Scientist: The target is arsenate reductase from Rhodobacterales, possibly a single domain of it: MKIYGLKNCDTCRKALKSMEGSLMVDIRTDGMPEGLLEQAYAQFGSKLLNTRSTTWRGLSEEERGGEPLALLRAHPALMKRPLIERDGELFLGWDQNTRAALGVS

The starting design is an 88-residue minibinder: SAAQLDKNEQDASQLKNNLNELLEAAVKVAGDPAKMRKVKRLMRGLMQDMRRFIRRLRRQPNAGSPENRDMRRQVREMIRIIERVLRQ

The predicted pose of the binder on its target:
């Protein structure tokens, strides 16, 4: 089970603590497997974009109107974190619904 | 309620993540006055978000709970961090 996120992300650290045996992958320094970002976007759509982030608020209106996958490649901090992979299945975030789906209270 | 607590925690985590992003950005853009002005503008906006969050928590039925008080304390400390950076 892999947790894709950033090392300084609060929700990523919570997920790592809660899921024994999981591996944290820092998407800025370690990157993501080829095709994973595209797979995540196909599954989650606009939910994959963290528009509450200061990175999003720092974009111009022209940049925000750009192609979402290109934005996510250019700005890793725009991806909602964590993105969790378990046995080929993807989960997004660390809210109550995600924790329940992963068997964590 | 458990849903309200989960919402509060998710919102506090987002505020913390936003602060961490801006602190990293400030280090990276040190020496570029135009980019530093943009970072500081975003910090002022974040500080307003943090103040609104504290006010919202104060109005909740559980405002007196240890969890709610601790969360407000943590966010107040984040505001102080921003204030120190803005003074520099």
């Amino acid at each position: 089970m892999k947790i894709y996120g950033l090392k300084n992300c609060d929700t990523c650290r919570k997920a790592l603590k809660s899921m024994e045996g999981s591996l944290m992958v820092d998407i800025r320094t370690d990157g993501m497997p080829e095709g994973l970002l595209e797979q995540a976007y196909a599954q989650f759509g606009s939910k994959l974009l963290n528009t509450r982030s200061t990175t999003w608020r720092g974009l111009s209106e022209e940049e925000r109107g750009g192609e979402p996958l290109a934005l996510l490649r250019a700005h890793p901090a725009l991806m909602k974190r964590p993105l969790i992979e378990r046995d080929g299945e993807l989960f997004l975030g660390w809210d109550q619904n995600t924790r329940a789906a992963l068997g964590v209270s | 309620s458990a849903a309200q607590l989960d919402k509060n925690e998710q919102d506090a985590s987002q505020l913390k993540n936003n602060l961490n992003e801006l602190l990293e950005a400030a280090v990276k853009v040190a020496g570029d006055p135009a980019k530093m002005r943009k970072v500081k503008r975003l910090m002022r906006g974040l500080m307003q978000d943090m103040r609104r969050f504290i006010r919202r928590l104060r109005r909740q039925p559980n405002a007196g709970s240890p969890e709610n008080r601790d969360m407000r304390r943590q966010v107040r400390e984040m505001i102080r961090i921003i204030e120190r950076v803005l003074r520099q």

Where do they meet?

Colleague: The binder's first helix runs past the target's Asn8 to Asp10, Asn50 to Thr55, and Trp94 to Arg99. Its second helix lies against target Arg57 and Gly58. Every structure and every verdict on binding here comes from computation, with nothing measured. Each variant is compared with the incumbent, the best design so far.

Scientist: What do the binder substitutions D6M and N18T do together?

Colleague: The modelled interaction gets much weaker, and no reliable pose emerges. Binder Asp6 has a salt bridge to target Arg99 and a hydrogen bond to the Gln96 backbone, while binder Asn18 bonds to the backbone of target Arg52 and Thr54. Methionine lacks the charge and threonine the reach, but either could be responsible.

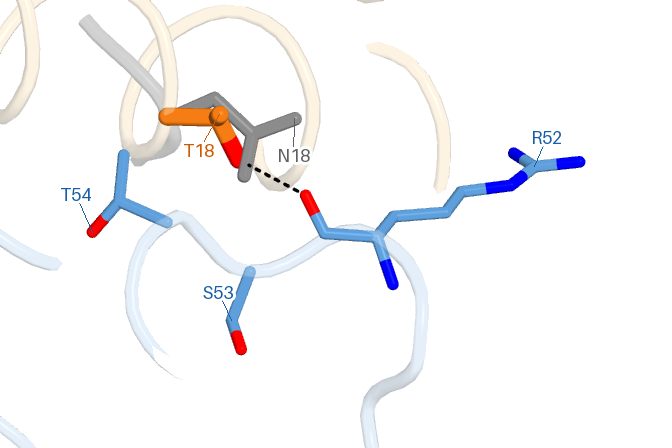
N18T beside target Arg52, Ser53 and Thr54, with the old side chain gray, the new one orange and target residues blue. Each close-up shows one of several predicted models, with close polar atoms joined by dashes; the text follows the consensus of the predictions, so the two can differ.

Scientist: And N18D alone?

Colleague: It underperforms badly in silico, again without a dependable pose. Aspartate has nearly asparagine's shape but cannot donate a hydrogen bond, so the target backbone here probably needs the amide's donor group.

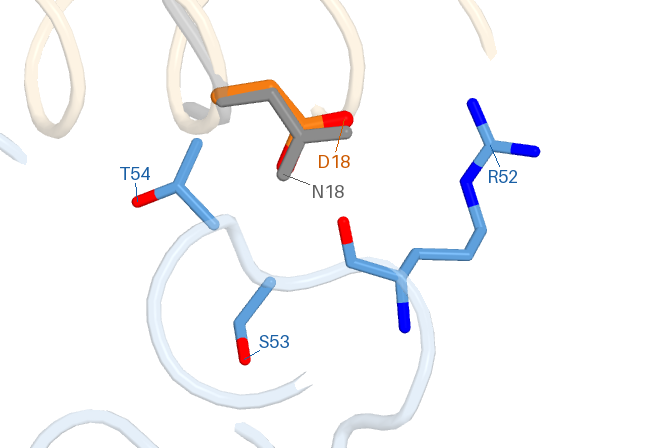
N18D with target Arg52, Ser53 and Thr54.

Scientist: What about V27A?

Colleague: The predicted interaction is essentially unchanged. Neither side chain keeps contact with the target at this first-helix position, and the incumbent retains valine.

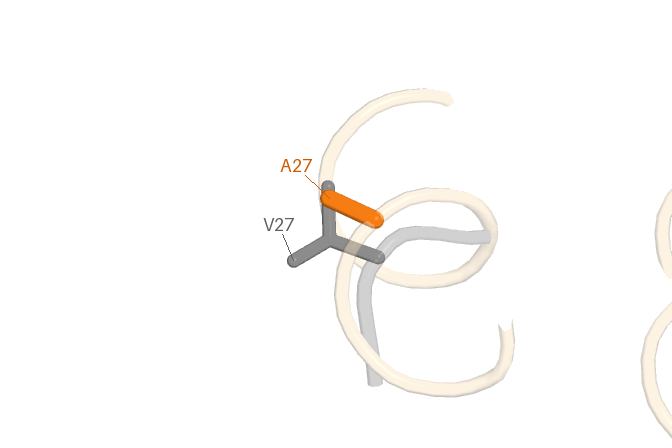
V27A, with no target residue near enough to draw.

Scientist: How does G45Y fare?

Colleague: It outperforms in silico and becomes the incumbent. Binder Gly45, in the second helix, has no lasting contact, whereas tyrosine rests against target Arg57. Aromatic rings pair well with arginine, which plausibly explains the gain, and replacing glycine may also steady the helix.

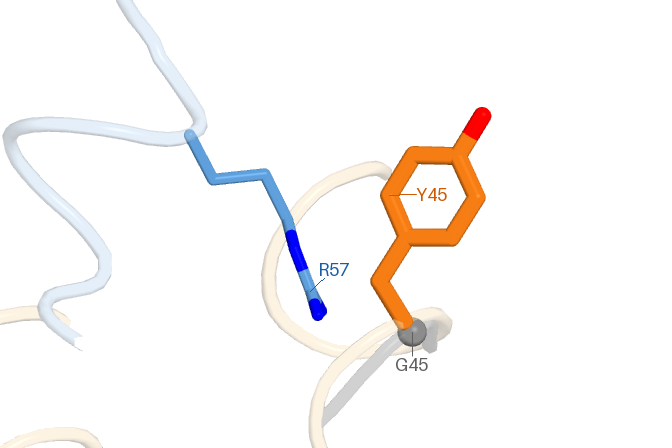
G45Y with target Arg57.

Scientist: What happens with K38E and L46M?

Colleague: The modelled interaction gets weaker. Binder Lys38 lies against target Gly58 and hydrogen bonds to its backbone, while glutamate loses touch. Binder position 46 merely trades a glancing contact with target Arg57 for one with Thr54. The lost lysine bond is the likelier cause, though the pair leaves that open.

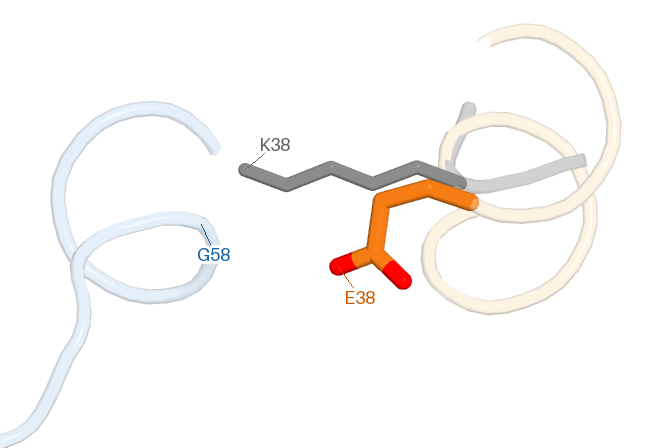
K38E with target Gly58.

Scientist: And D11T?

Colleague: This variant falls far behind in silico, with no trustworthy placement. Binder Asp11 forms a salt bridge with target Arg52, which neutral threonine cannot replace. Binder Lys7 also sits near that arginine, so the acid may be offsetting their repulsion.

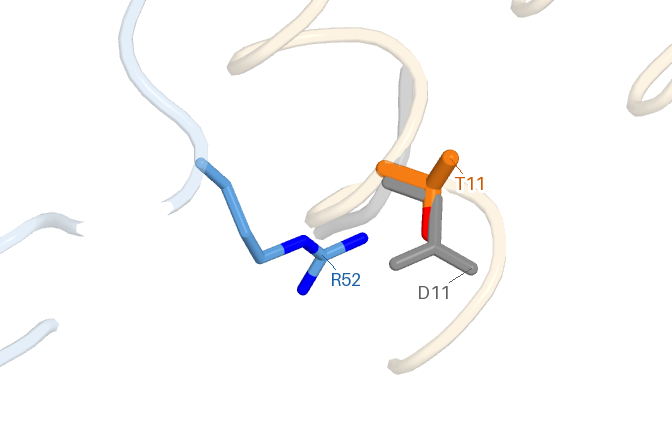
D11T with target Arg52.

Scientist: What does K16E do?

Colleague: It makes the modelled interaction much weaker, leaving the pose uncertain. Binder Lys16 lies against target Asp10 and forms a salt bridge with it in the starting design. Glutamate would put like charges together, a likely reason for the loss.

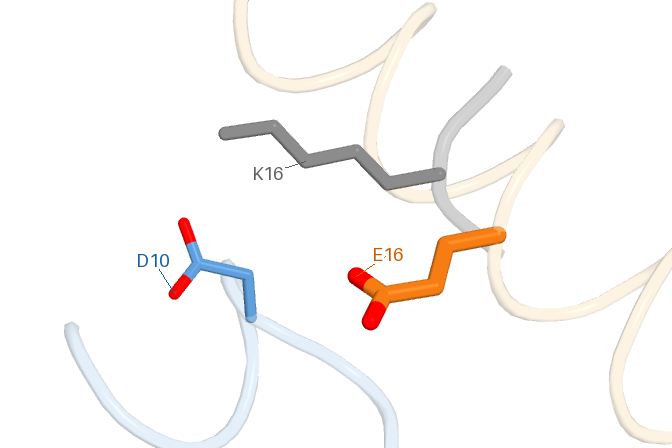
K16E with target Asp10.

Scientist: How about Q10F with Q14D?

Colleague: Together they underperform heavily in silico, and no convincing complex forms. Binder Gln10 bonds to the backbone of target Trp94 and touches Asp95, while binder Gln14 bonds to target Asn50 and leans on Arg52. Phenylalanine's ring cannot make that backbone bond, and aspartate may be too short, but their effects are not separated.

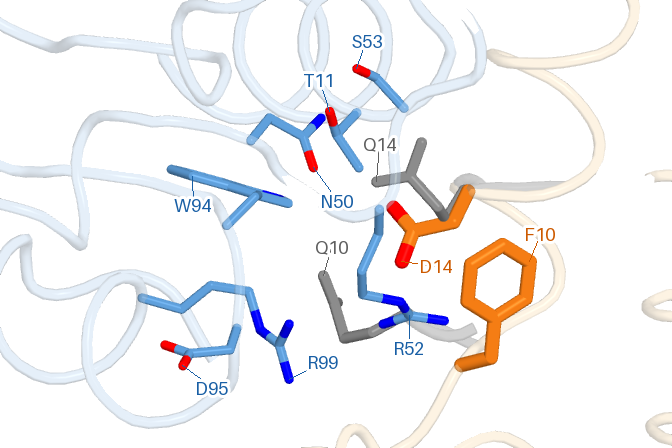
Q10F and Q14D laid onto the earlier design's pose, with target residues including Asn50, Arg52, Trp94 and Asp95.

Scientist: And E9Q with K38H?

Colleague: The result is a weaker modelled interaction. Binder Glu9 grazes target Lys14, and glutamine loses that contact. Binder His38 only brushes target Gly58, without lysine's hydrogen bond. Both variants replacing Lys38 lose that bond and do worse, which suggests it matters, though each carries another substitution.

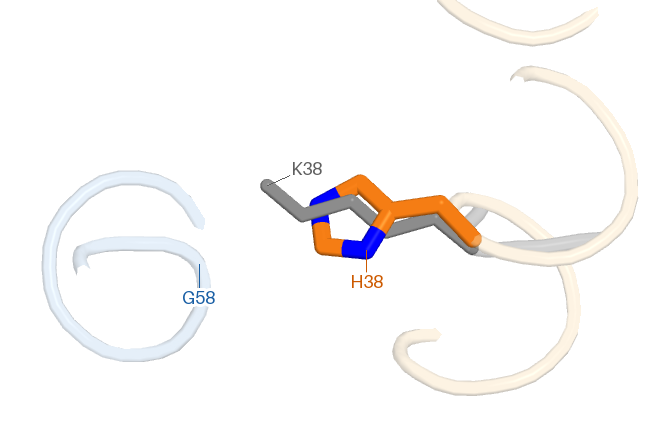
K38H with target Gly58.

Scientist: What comes of Q14E and R58M?

Colleague: The modelled interaction gets stronger, and both substitutions enter the incumbent. Binder Glu14 keeps the bond to target Asn50 and the contact with Arg52, now placing a negative charge beside that arginine. Binder position 58 stays clear of the target with either side chain. Elsewhere, binder Glu21 gives up bonds to target Thr55 and Arg81 and gains others to Asn8 and Arg28, while binder Glu24 settles against Asn8. Better charge matching is plausible, but neither substitution can take sole credit.

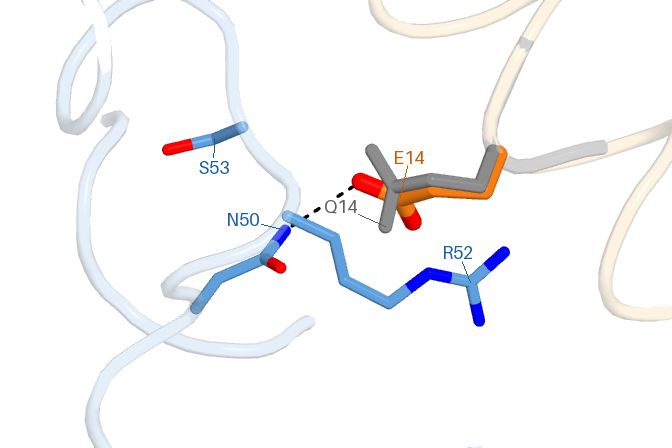
Q14E with target Asn50, Arg52 and Ser53.

Scientist: How does N17L compare?

Colleague: It underperforms in silico. In the incumbent, binder Asn17 touches target Cys9 and hydrogen bonds to Thr11 and the Asp10 backbone. Leucine contacts target Leu6 and Asn8 instead, and several contacts earlier in the helix rearrange. The new packing apparently fails to repay the lost hydrogen bonds.

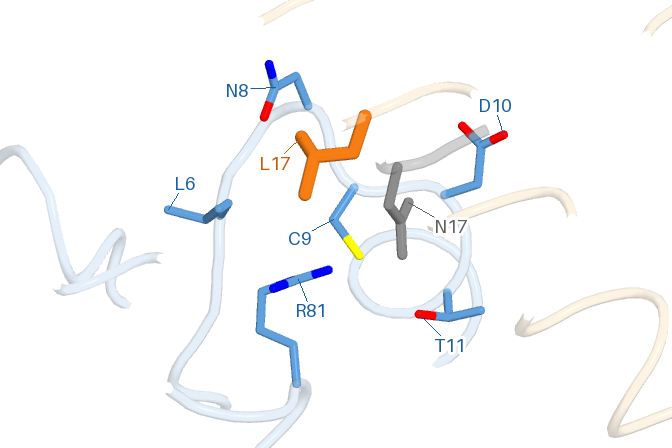
N17L with target residues including Leu6, Asn8, Cys9, Asp10 and Thr11.

Scientist: And N20E?

Colleague: The modelled interaction becomes much weaker. Binder Asn20 bonds to the backbone of target Asn8, whereas glutamate only touches that residue. Binder Glu21 and Glu24 also lose their hold on Asn8, and binder Ser13 its bond to target Lys14. The short amide seems to support a wider network.

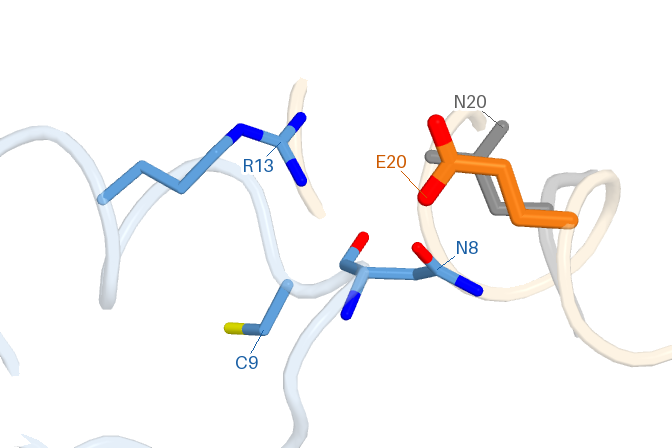
N20E with target Asn8, Cys9 and Arg13.

Scientist: What about E14Y with L22P?

Colleague: That pair underperforms severely in silico and has no settled pose. It removes binder Glu14, the partner of target Asn50 and Arg52, and binder Leu22, which rests on target Thr54. Tyrosine may crowd the site and proline may disrupt the helix, and either could suffice.

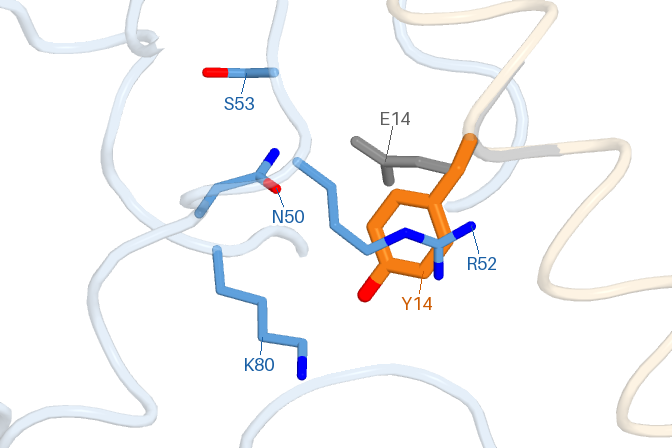
E14Y with target Asn50, Arg52, Ser53 and Lys80.

Scientist: And E14W by itself?

Colleague: Here too the modelled interaction is far weaker, with no reliable placement, so a change at this position alone can undo the complex. Tryptophan is bulky and uncharged. The space by target Asn50 and Arg52 seems to suit a slender polar side chain as long as glutamine or glutamate.

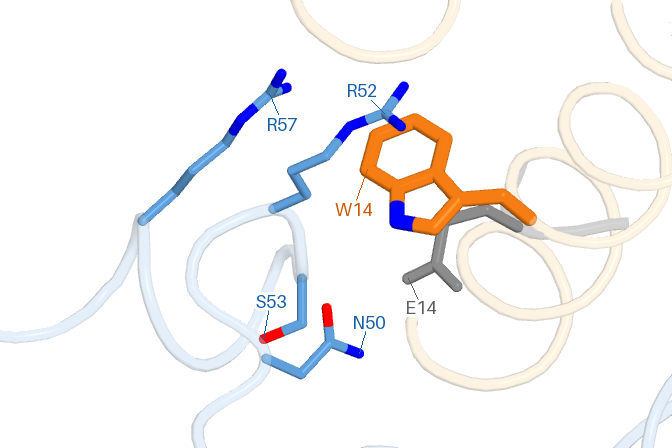
E14W with target Asn50, Arg52, Ser53 and Arg57.

Scientist: What does L22E give?

Colleague: A stronger modelled interaction, making it the incumbent. Binder Glu22 preserves leucine's contact with target Thr54 and adds a hydrogen bond to it. Satisfying the threonine's hydroxyl is the likely benefit.

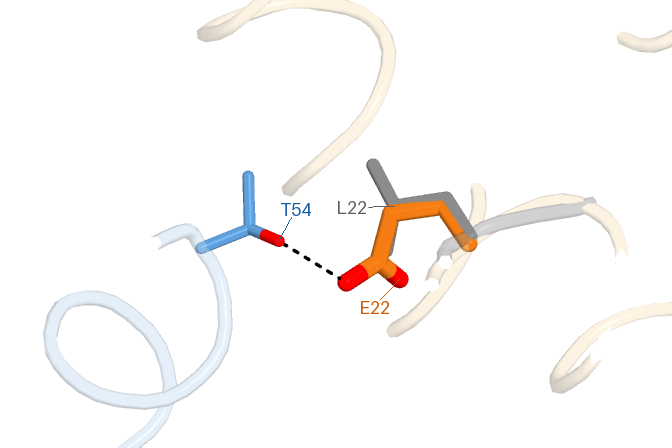
L22E with target Thr54.

Scientist: How do D6S and S13N fare?

Colleague: They underperform in silico. Binder Ser6 loses aspartate's links to target Gln96 and Arg99. Binder Asn13 keeps serine's bond to target Lys14 but drops the one to Asp10. Binder Gln10 also releases target Trp94 and Asp95, so this end of the helix appears to loosen, through either substitution or both.

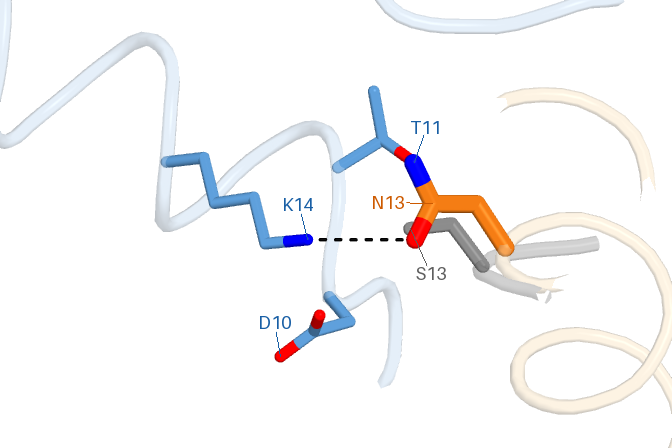
S13N with target Asp10, Thr11 and Lys14.

Scientist: And E22Y?

Colleague: The modelled interaction weakens sharply, and the pose is no longer dependable. Binder Glu22 both touches and bonds to target Thr54. Since leucine is tolerated without that bond, tyrosine's large, rigid ring is probably the trouble.

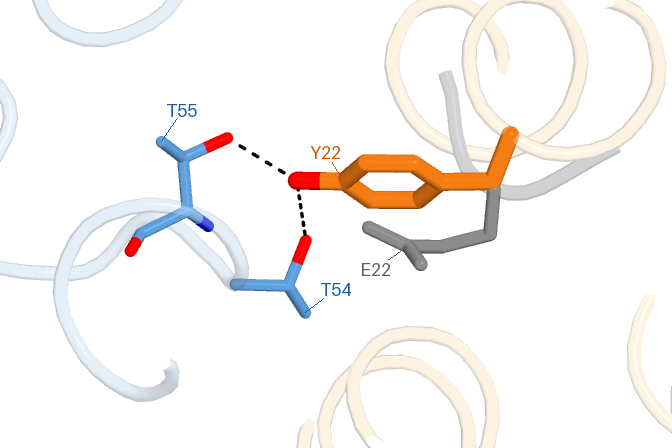
E22Y with target Thr54 and Thr55.

Scientist: What about A3L?

Colleague: It performs about the same in silico. Near the start of the binder's first helix, alanine and leucine both just skim target Gln96, so the extra bulk finds little use. Alanine stays.

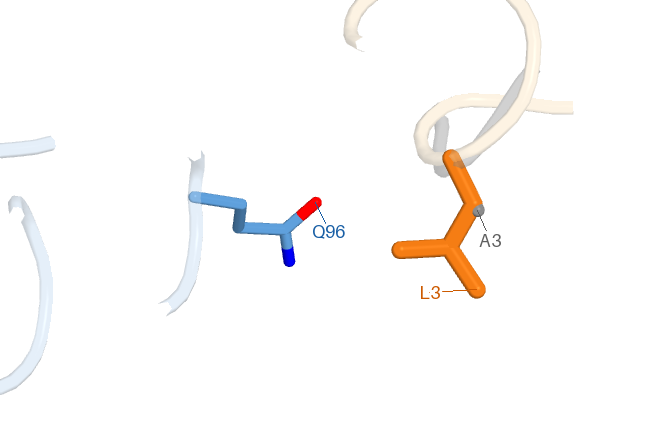
A3L with target Gln96.

Scientist: Which design comes out best overall?

Colleague: The one carrying G45Y, Q14E, R58M and L22E. It far outperforms the start in silico, and its interface is predicted with confidence: SAAQLDKNEQDASELKNNLNEELEAAVKVAGDPAKMRKVKRLMRYLMQDMRRFIRRLMRQPNAGSPENRDMRRQVREMIRIIERVLRQ

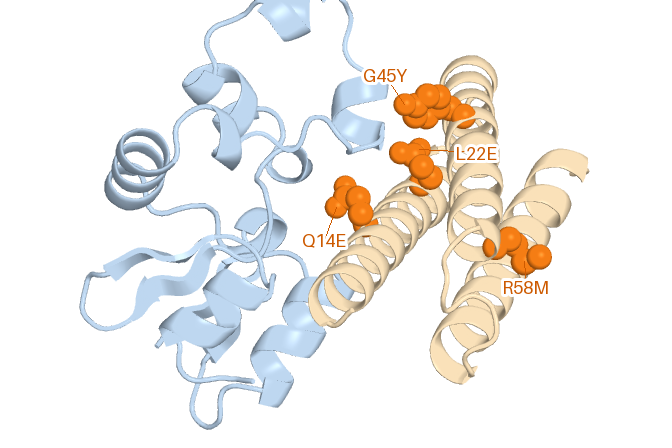
The whole final complex, with the target pale blue, the binder pale orange and side chains that differ from the start as orange spheres.

Scientist: So what does this target want from a binder?

Colleague: The predictions favor a polar first helix matched to the target's charges and exposed backbone. Single substitutions make the clearest case for binder Asp11 facing target Arg52, binder Lys16 facing target Asp10, and binder Asn17, Asn18 and Asn20 bonding to the target backbone. Binder position 14 suits glutamate or glutamine beside target Asn50 and Arg52, and position 22 favors glutamate against target Thr54. On the second helix, tyrosine at 45 is favored against target Arg57.

Paired substitutions give less certain support for keeping binder Asp6 by target Arg99, Gln10 by Trp94, Ser13 by Asp10 and Lys14, and Lys38 by Gly58. Binder positions 3 and 27 appear indifferent to the changes tried. The predictions argue against neutralizing or reversing the key charges, replacing those asparagines with acidic or hydrophobic side chains, and putting large aromatic rings at binder positions 14 and 22.